Tuning a helical minibinder against an iron-molybdenum cofactor biosynthesis protein

A surface that mixes oily side chains with charged and polar groups sets a binder an awkward chemical problem. Covering the oily parts releases water, but any polar group buried along with them needs a new partner. The site considered here, on a dinitrogenase iron-molybdenum cofactor biosynthesis domain-containing protein from Methanosarcinaceae, spreads such a mixture across strands, a helix and several loops.

Target sequence: MSKMKICVTTKDNGPEAKTDPHFGRCAYFMFLDTDTIQHEFVKNPYAAESQGAGVQAAQYIADQGADMLICGNPGPNAVSVMETAGIRIVKYPEMKATEAVQKFLETNDI

The starting design is an 81-residue minibinder that meets the site with two helices: SFKDMSLEEQLAELLKLRKEIFERIKSLKKIHRAIKAYIKKYGGGDLALLKLAVAKYFHKQYKKDYKIVEEMIREVKKKLS

Predicted structure:
Amino acid sequence: MSKMKICVTTKDNGPEAKTDPHFGRCAYFMFLDTDTIQHEFVKNPYAAESQGAGVQAAQYIADQGADMLICGNPGPNAVSVMETAGIRIVKYPEMKATEAVQKFLETNDI
Amino acid sequence: SFKDMSLEEQLAELLKLRKEIFERIKSLKKIHRAIKAYIKKYGGGDLALLKLAVAKYFHKQYKKDYKIVEEMIREVKKKLS
Repeated sequence: MSKMKICVTTKDNGPEAKTDPHFGRCAYFMFLDTDTIQHEFVKNPYAAESQGAGVQAAQYIADQGADMLICGNPGPNAVSVMETAGIRIVKYPEMKATEAVQKFLETNDI
Repeated sequence: SFKDMSLEEQLAELLKLRKEIFERIKSLKKIHRAIKAYIKKYGGGDLALLKLAVAKYFHKQYKKDYKIVEEMIREVKKKLS
């Protein structure tokens, strides 16, 4: 098993942040590095984009080296970008980001 | 590819991989202890508790990988002897 970089799309950057049901227009990306156990919230630069927010967010997440994404509902073009980059997508909208990560680890063998 | 390597090359790659896994286990154990001590002394919010769970999960997974690689090393050494 290799180290992972986990991305969660969230509504805010607080300790009880919930997953954002809007993938490309989420407020933040939370990145967690599984080797260092360090996290970072990054404000989504595409949240106010007039068009293509989902594809741009997907490309950004791929460029950051994420191996896994916990998110709301990405559109088919965003899914295609992430799948091409080898990112595993898990849909857990409206859930505490912390609970979403724990649920994924408990139910998936990666 | 690993299977195309000589047995000696396979052993060298497995020894390298075992060392890399060992260092990850060691690092995660230290991180896990530090987070646990912090939570005990100062309390932990949801994010600190998540980090503890993630560290524990990956520490466990790397320990499994270490055992698998050790078995592979034993098998290659048997073929070399």

Each variant makes one change to the parent sequence, meaning the best design so far, and is compared with it. All structures and binding effects here are computed, and it would take experiments to confirm them.

What does Phe58→Asp do in the binder's second helix? Result: The variant is less likely to bind, by the model. In the parent sequence, the phenylalanine ring lies against the target's Met1, Met4 and Thr34. The variant has no reliable predicted placement, so the reason is an inference: a short, charged aspartate is probably a poor cover for two oily methionines. Phe58 stays.

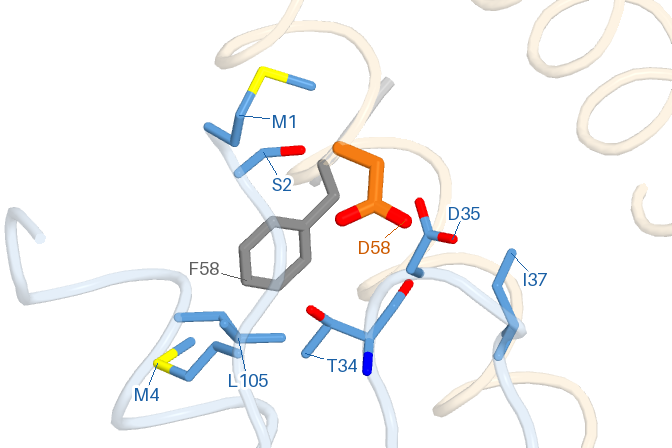
Phe58→Asp near the target's Met1, Met4 and Thr34, with the old side chain in gray, the new one in orange and target residues in blue. Throughout, dashed lines are the polar contacts of just the one model drawn; some don't hold up in repeat predictions, and the text doesn't count them.

How does Ile31→Tyr fare in the first helix? Result: It underperforms in silico and is dropped. The binder's isoleucine rests on the target's Thr36 and Ile37. Where the tyrosine would sit is uncertain, but its long, flat ring may fit badly in a space suited to a compact, branched side chain.

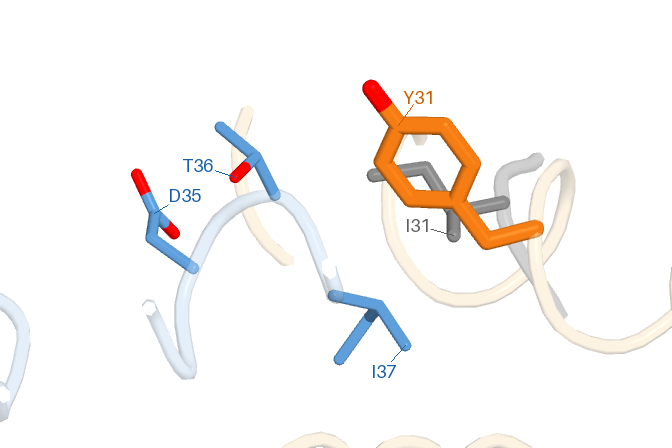
Ile31→Tyr beside the target's Asp35, Thr36 and Ile37.

What happens with Leu47→Lys, early in the second helix? Result: The change is predicted to destabilize the complex severely, and the leucine is kept. It normally leans on the target's His39, giving the ring a nonpolar neighbor. No trustworthy arrangement emerges for the variant, though a likely cost is bringing a charge into a partly sheltered spot.

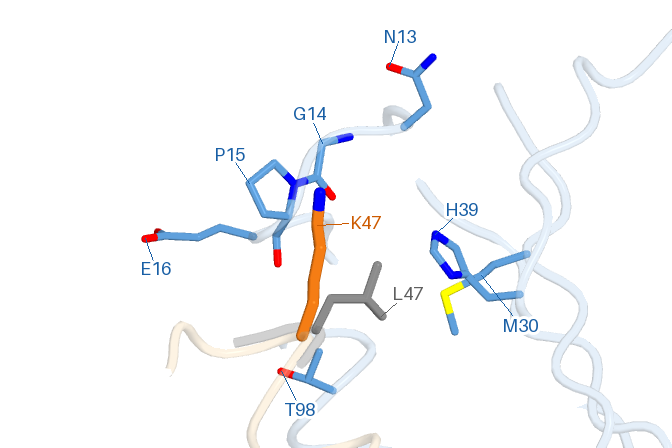
Leu47→Lys laid onto the parent's pose, with the target's Pro15, Glu16, His39 and Thr98.

Does Tyr57→Gln, farther along that helix, make a difference? Result: Predicted binding is essentially unchanged. The tyrosine lies against the target's Leu105, whereas glutamine forms a hydrogen bond to that residue's backbone, and the binder's Leu50 picks up contact with the target's Gln102. These gains seem to offset the loss of the ring. The parent sequence keeps its tyrosine.

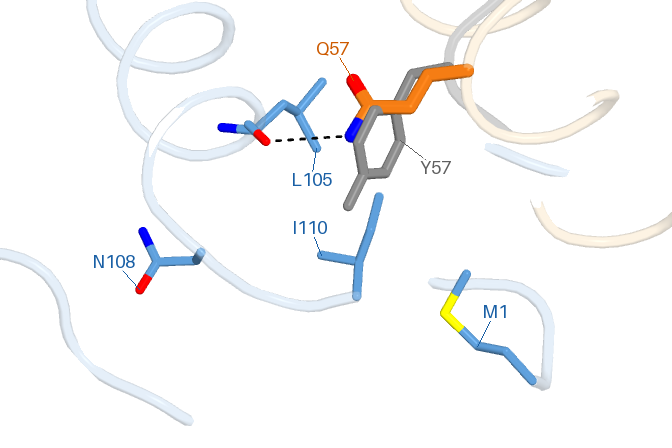
Tyr57→Gln with the target's Leu105, Asn108 and Ile110.

What about Ile31→Leu, which swaps one isomer for another? Result: The predicted effect is negative, so isoleucine remains. Leucine is just as large and about as oily, yet the model cannot place this variant with confidence. Since tyrosine also does worse here, the fit against the target's Thr36 and Ile37 probably depends on isoleucine's shape, with its branch close to the backbone.

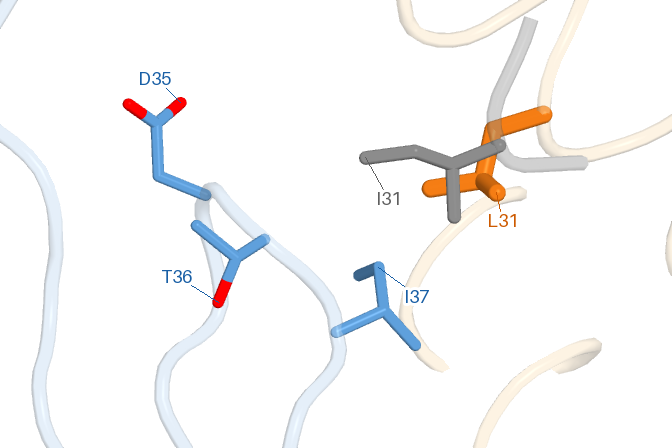
Ile31→Leu next to the target's Asp35, Thr36 and Ile37.

How does the second helix respond to Phe58→Pro? Result: This variant is far less likely to bind, by the model, and is set aside. The ring that covers the target's Met1, Met4 and Thr34 is gone, and no dependable complex is predicted. Proline also lacks the backbone hydrogen that a helix uses to bond to itself, which may explain why it costs more than aspartate.

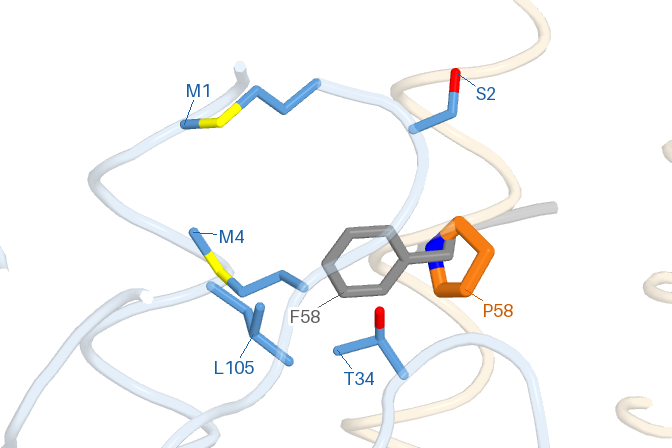
Phe58→Pro among the target's Met1, Met4, Thr34 and Leu105.

What does a negative charge do, introduced as Tyr57→Glu? Result: It is expected to reduce affinity and is not adopted. The variant gives up the ring that meets the target's Leu105, and its own contacts are uncertain. Similarly sized glutamine is tolerated, so charge is the likely culprit, perhaps because this end of the target carries the acidic Glu106 and Asp109.

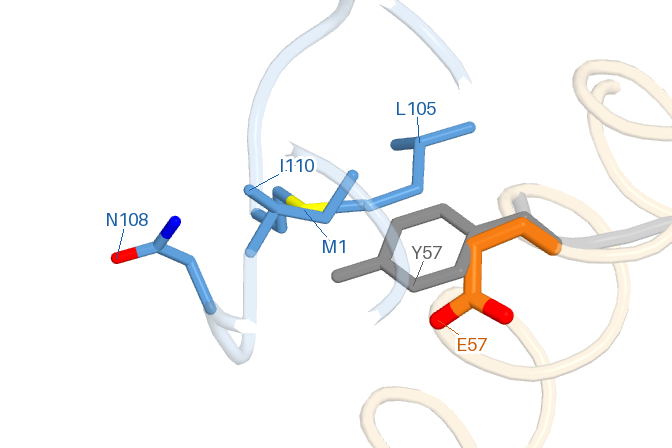
Tyr57→Glu near the target's Leu105, Asn108 and Ile110.

One helical turn onward, what comes of Gln61→Lys? Result: The variant outperforms the parent sequence in silico. Glutamine touches the target's Met1, while lysine lies against Ile110 at the other end of the target chain. The binder's Val54 also gains contact with the target's Ile37. Lysine's carbon stem can cover an oily group while its charged tip stays in water, where the target's acidic tail may favor it. Lys61 joins the parent sequence.

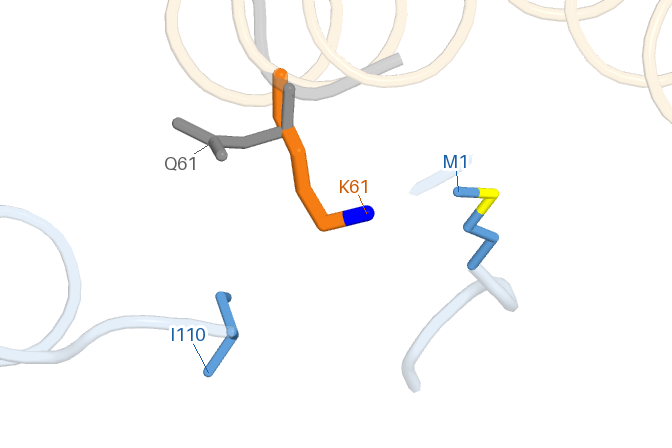
Gln61→Lys with the target's Met1 and Ile110.

What follows from Lys51→Leu, also in the second helix? Result: The predicted effect is strongly negative, and lysine stays. The binder's Lys51 lies along the target's Ile37 and His39 and hydrogen bonds to the histidine. Leucine is oily but shorter, and its side chain cannot make that bond. This is a plausible cause, although the variant yields no reliable structure to check.

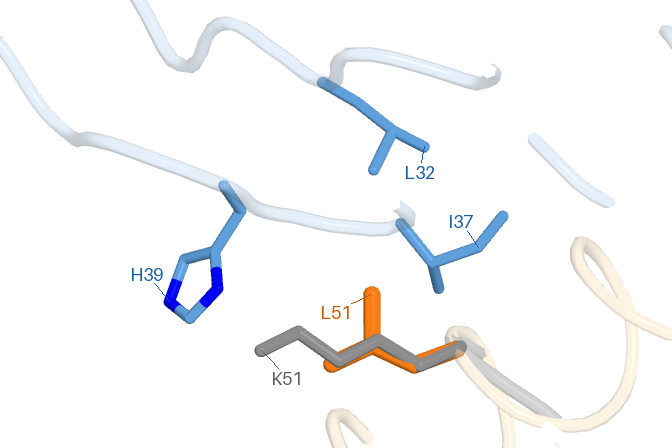
Lys51→Leu beside the target's Leu32, Ile37 and His39.

How does the reverse swap next door, Leu50→Lys, turn out? Result: A large loss of affinity is expected, so the change is discarded. The binder's leucine sits against Thr98 and Val101 on the target's helix. The variant's placement is unresolved, but lysine in the same spot would probably have to shed water without finding an opposite charge.

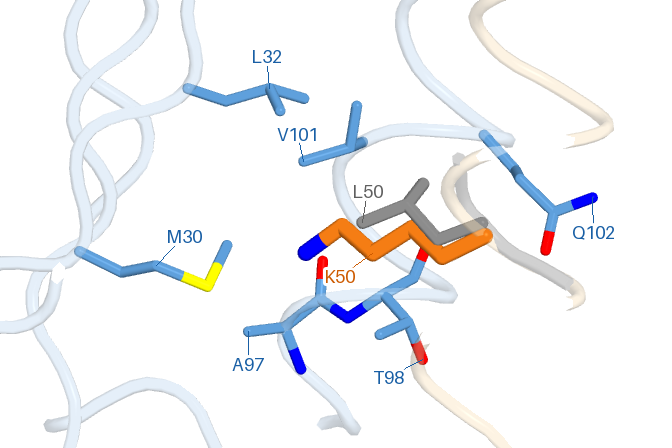
Leu50→Lys laid onto the parent's pose, near the target's Leu32, Thr98, Val101 and Gln102.

What does Val54→Arg do in the middle of the second helix? Result: It underperforms by a wide margin in silico. In the current parent sequence, this small valine nestles among the target's Leu32, Thr34, Ile37 and Leu105. Arginine is presumably too long and too polar for such an enclosed, oily setting, and the model finds no convincing way to seat the variant. Val54 is retained.

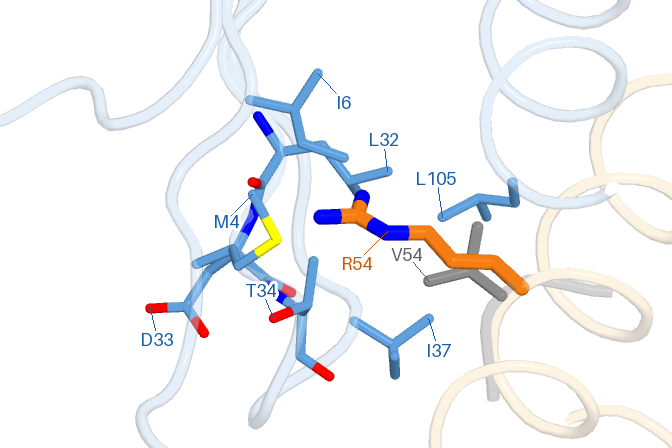
Val54→Arg laid onto the parent's pose, among the target's Leu32, Thr34, Ile37 and Leu105.

What is the effect of an aromatic ring, introduced as Lys61→Phe? Result: Binding becomes much less likely, by the model, and Lys61 stays. Its contact with the target's Ile110 might suggest that more oily surface would help, but the variant has no well-defined position on the target. Both glutamine and lysine do better here, which hints that the position needs flexibility and a polar tip.

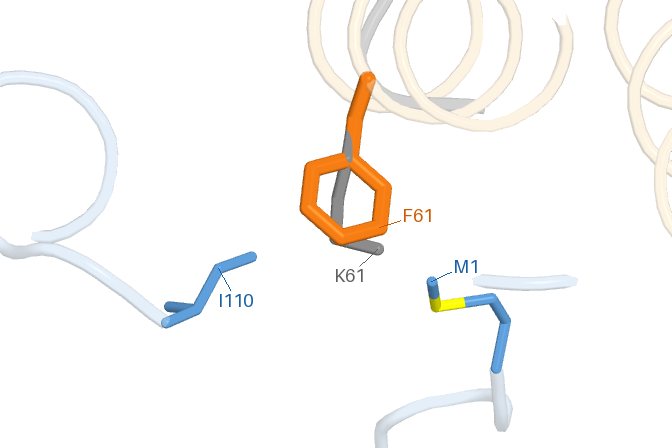
Lys61→Phe near the target's Met1 and Ile110.

How does an acidic side chain fare, in Leu50→Glu? Result: The change is predicted to destabilize the complex and is not kept. The binder also adopts a different pose. Where leucine meets the target's Thr98 and Val101, glutamate instead touches its Met4, Met68 and Arg88, forming a salt bridge with the arginine. Taken with the lysine variant, this suggests that the original spot accepts neither charge. A new salt bridge is no sign of progress when the whole binder has moved and does worse.

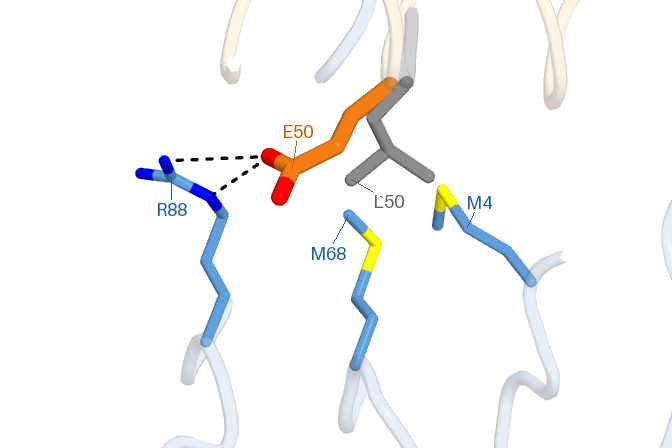
Leu50→Glu with the old binder laid onto the new pose, beside the target's Met4, Met68 and Arg88.

What does the charge reversal Lys3→Glu do, in a loop near the start of the binder? Result: The predicted effect is neutral. Neither side chain keeps up any contact with the target, which probably explains why the sign of the charge matters so little. The parent sequence is unchanged.

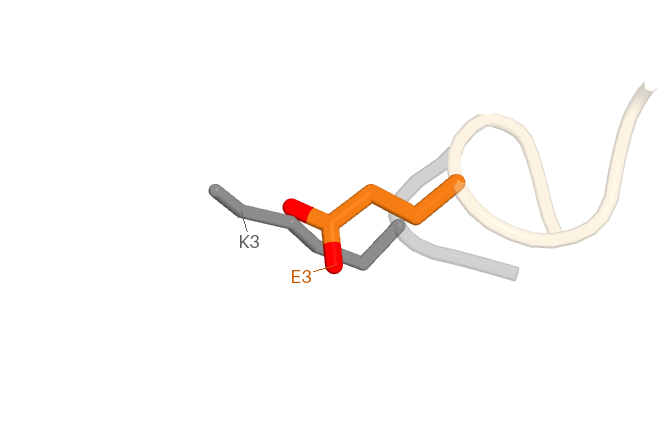
Lys3→Glu on the binder, with no target residue close enough to be drawn.

Back in the second helix, what happens with Tyr57→Lys? Result: This change is expected to enhance affinity. The tyrosine by now touches both Leu105 and Ile110 of the target, and lysine preserves those contacts while adding a hydrogen bond to the Leu105 backbone. Elsewhere, the binder's Leu28 gains contact with the target's Asp35, and its Tyr62 gains a hydrogen bond to the backbone of the target's Lys3.

With glutamate unfavorable, glutamine neutral and lysine favorable, the predictions at position 57 follow charge, as one might expect beside an acidic stretch of the target. Lys57 is carried forward with Lys61.

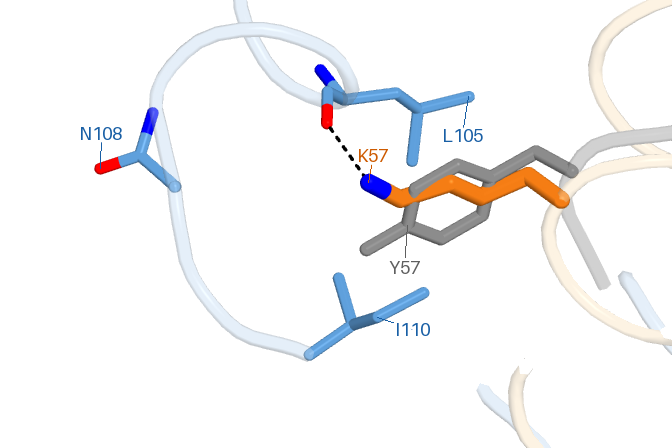
Tyr57→Lys alongside the target's Leu105, Asn108 and Ile110.

What comes of a smaller polar side chain, in Tyr62→Asn? Result: The change is predicted to stabilize the complex greatly. Tyrosine hydrogen bonds to the target's Asp35 and to the backbone of its Lys3. Asparagine gives these up, settling against the target's Ser2 and bonding to that backbone instead.

The neighbors shift too. The binder's Phe58 gains contact with the target's Ser2, while its Arg24 loses a hydrogen bond to the target's Met1 backbone and comes against the target's Lys3, a like charge. The binder's Val54 and Asp65 lose their packing with the target's Leu32 and Met1, respectively. A shorter side chain may let the start of the target chain settle more comfortably, but this mixed exchange does not clearly explain so large a gain. Asn62 enters the parent sequence.

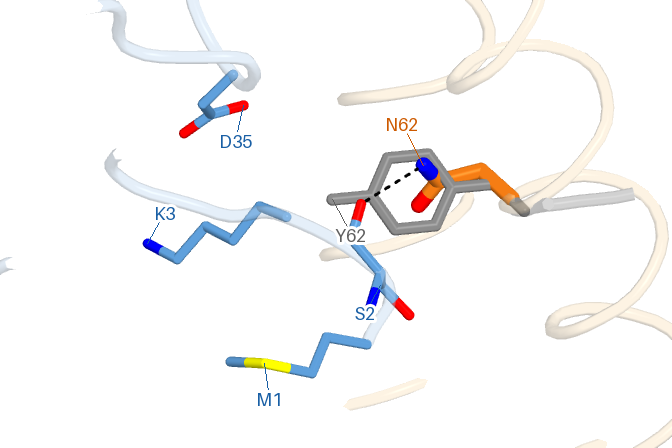
Tyr62→Asn with the target's Met1, Ser2, Lys3 and Asp35.

Does Ser27→Asp in the first helix alter anything? Result: The variant performs about as well as the parent sequence in silico, and serine stays. The serine only grazes the target's Asp35, and aspartate makes no lasting contact, so the acidic groups probably remain far enough apart to matter little.

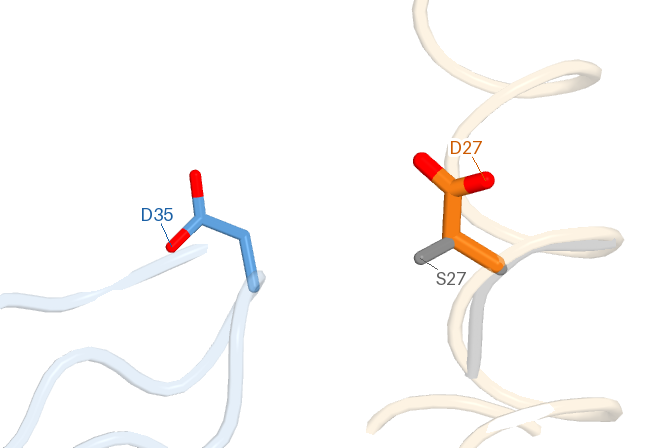
Ser27→Asp near the target's Asp35.

The best design overall carries Tyr57→Lys/Gln61→Lys/Tyr62→Asn. By the model it is far more likely to bind than the starting design, and its interface is predicted with confidence.

Final sequence: SFKDMSLEEQLAELLKLRKEIFERIKSLKKIHRAIKAYIKKYGGGDLALLKLAVAKKFHKKNKKDYKIVEEMIREVKKKLS

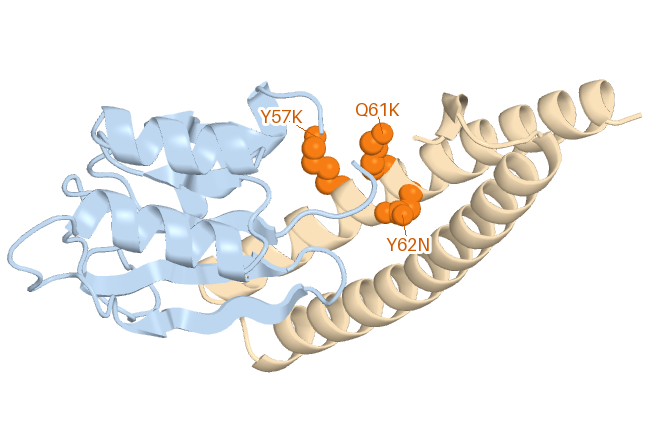
The whole final complex, with the target in pale blue, the binder in pale orange and the side chains that differ from the start as orange spheres.

For this target, the predictions favor a binder whose second helix presents a nonpolar stripe. Leu47 meets the target's His39 and Thr98, and Leu50 meets its Thr98, Val101 and Gln102. A small Val54 fits against the target's Thr34 and Ile37, and the Phe58 ring reaches from its Met4 and Thr34 to its Leu105 and Ile110. Beside this stripe, the binder's Lys51 supplies both packing and a hydrogen bond to the target's His39, while Ile31 in the first helix offers the preferred shape for the target's Thr36 and Ile37.

Toward the ends of the target chain, the predictions favor polar side chains: lysines at binder positions 57 and 61 beside the acidic tail, and a short asparagine at 62 that bonds to the backbone of the target's Ser2. They disfavor charges in the nonpolar stripe, proline at 58, leucine at 51, glutamate at 57, phenylalanine at 61, and tyrosine or even leucine at 31. Added negative charge at binder positions 3 and 27, which scarcely engage the target, is predicted to make little difference.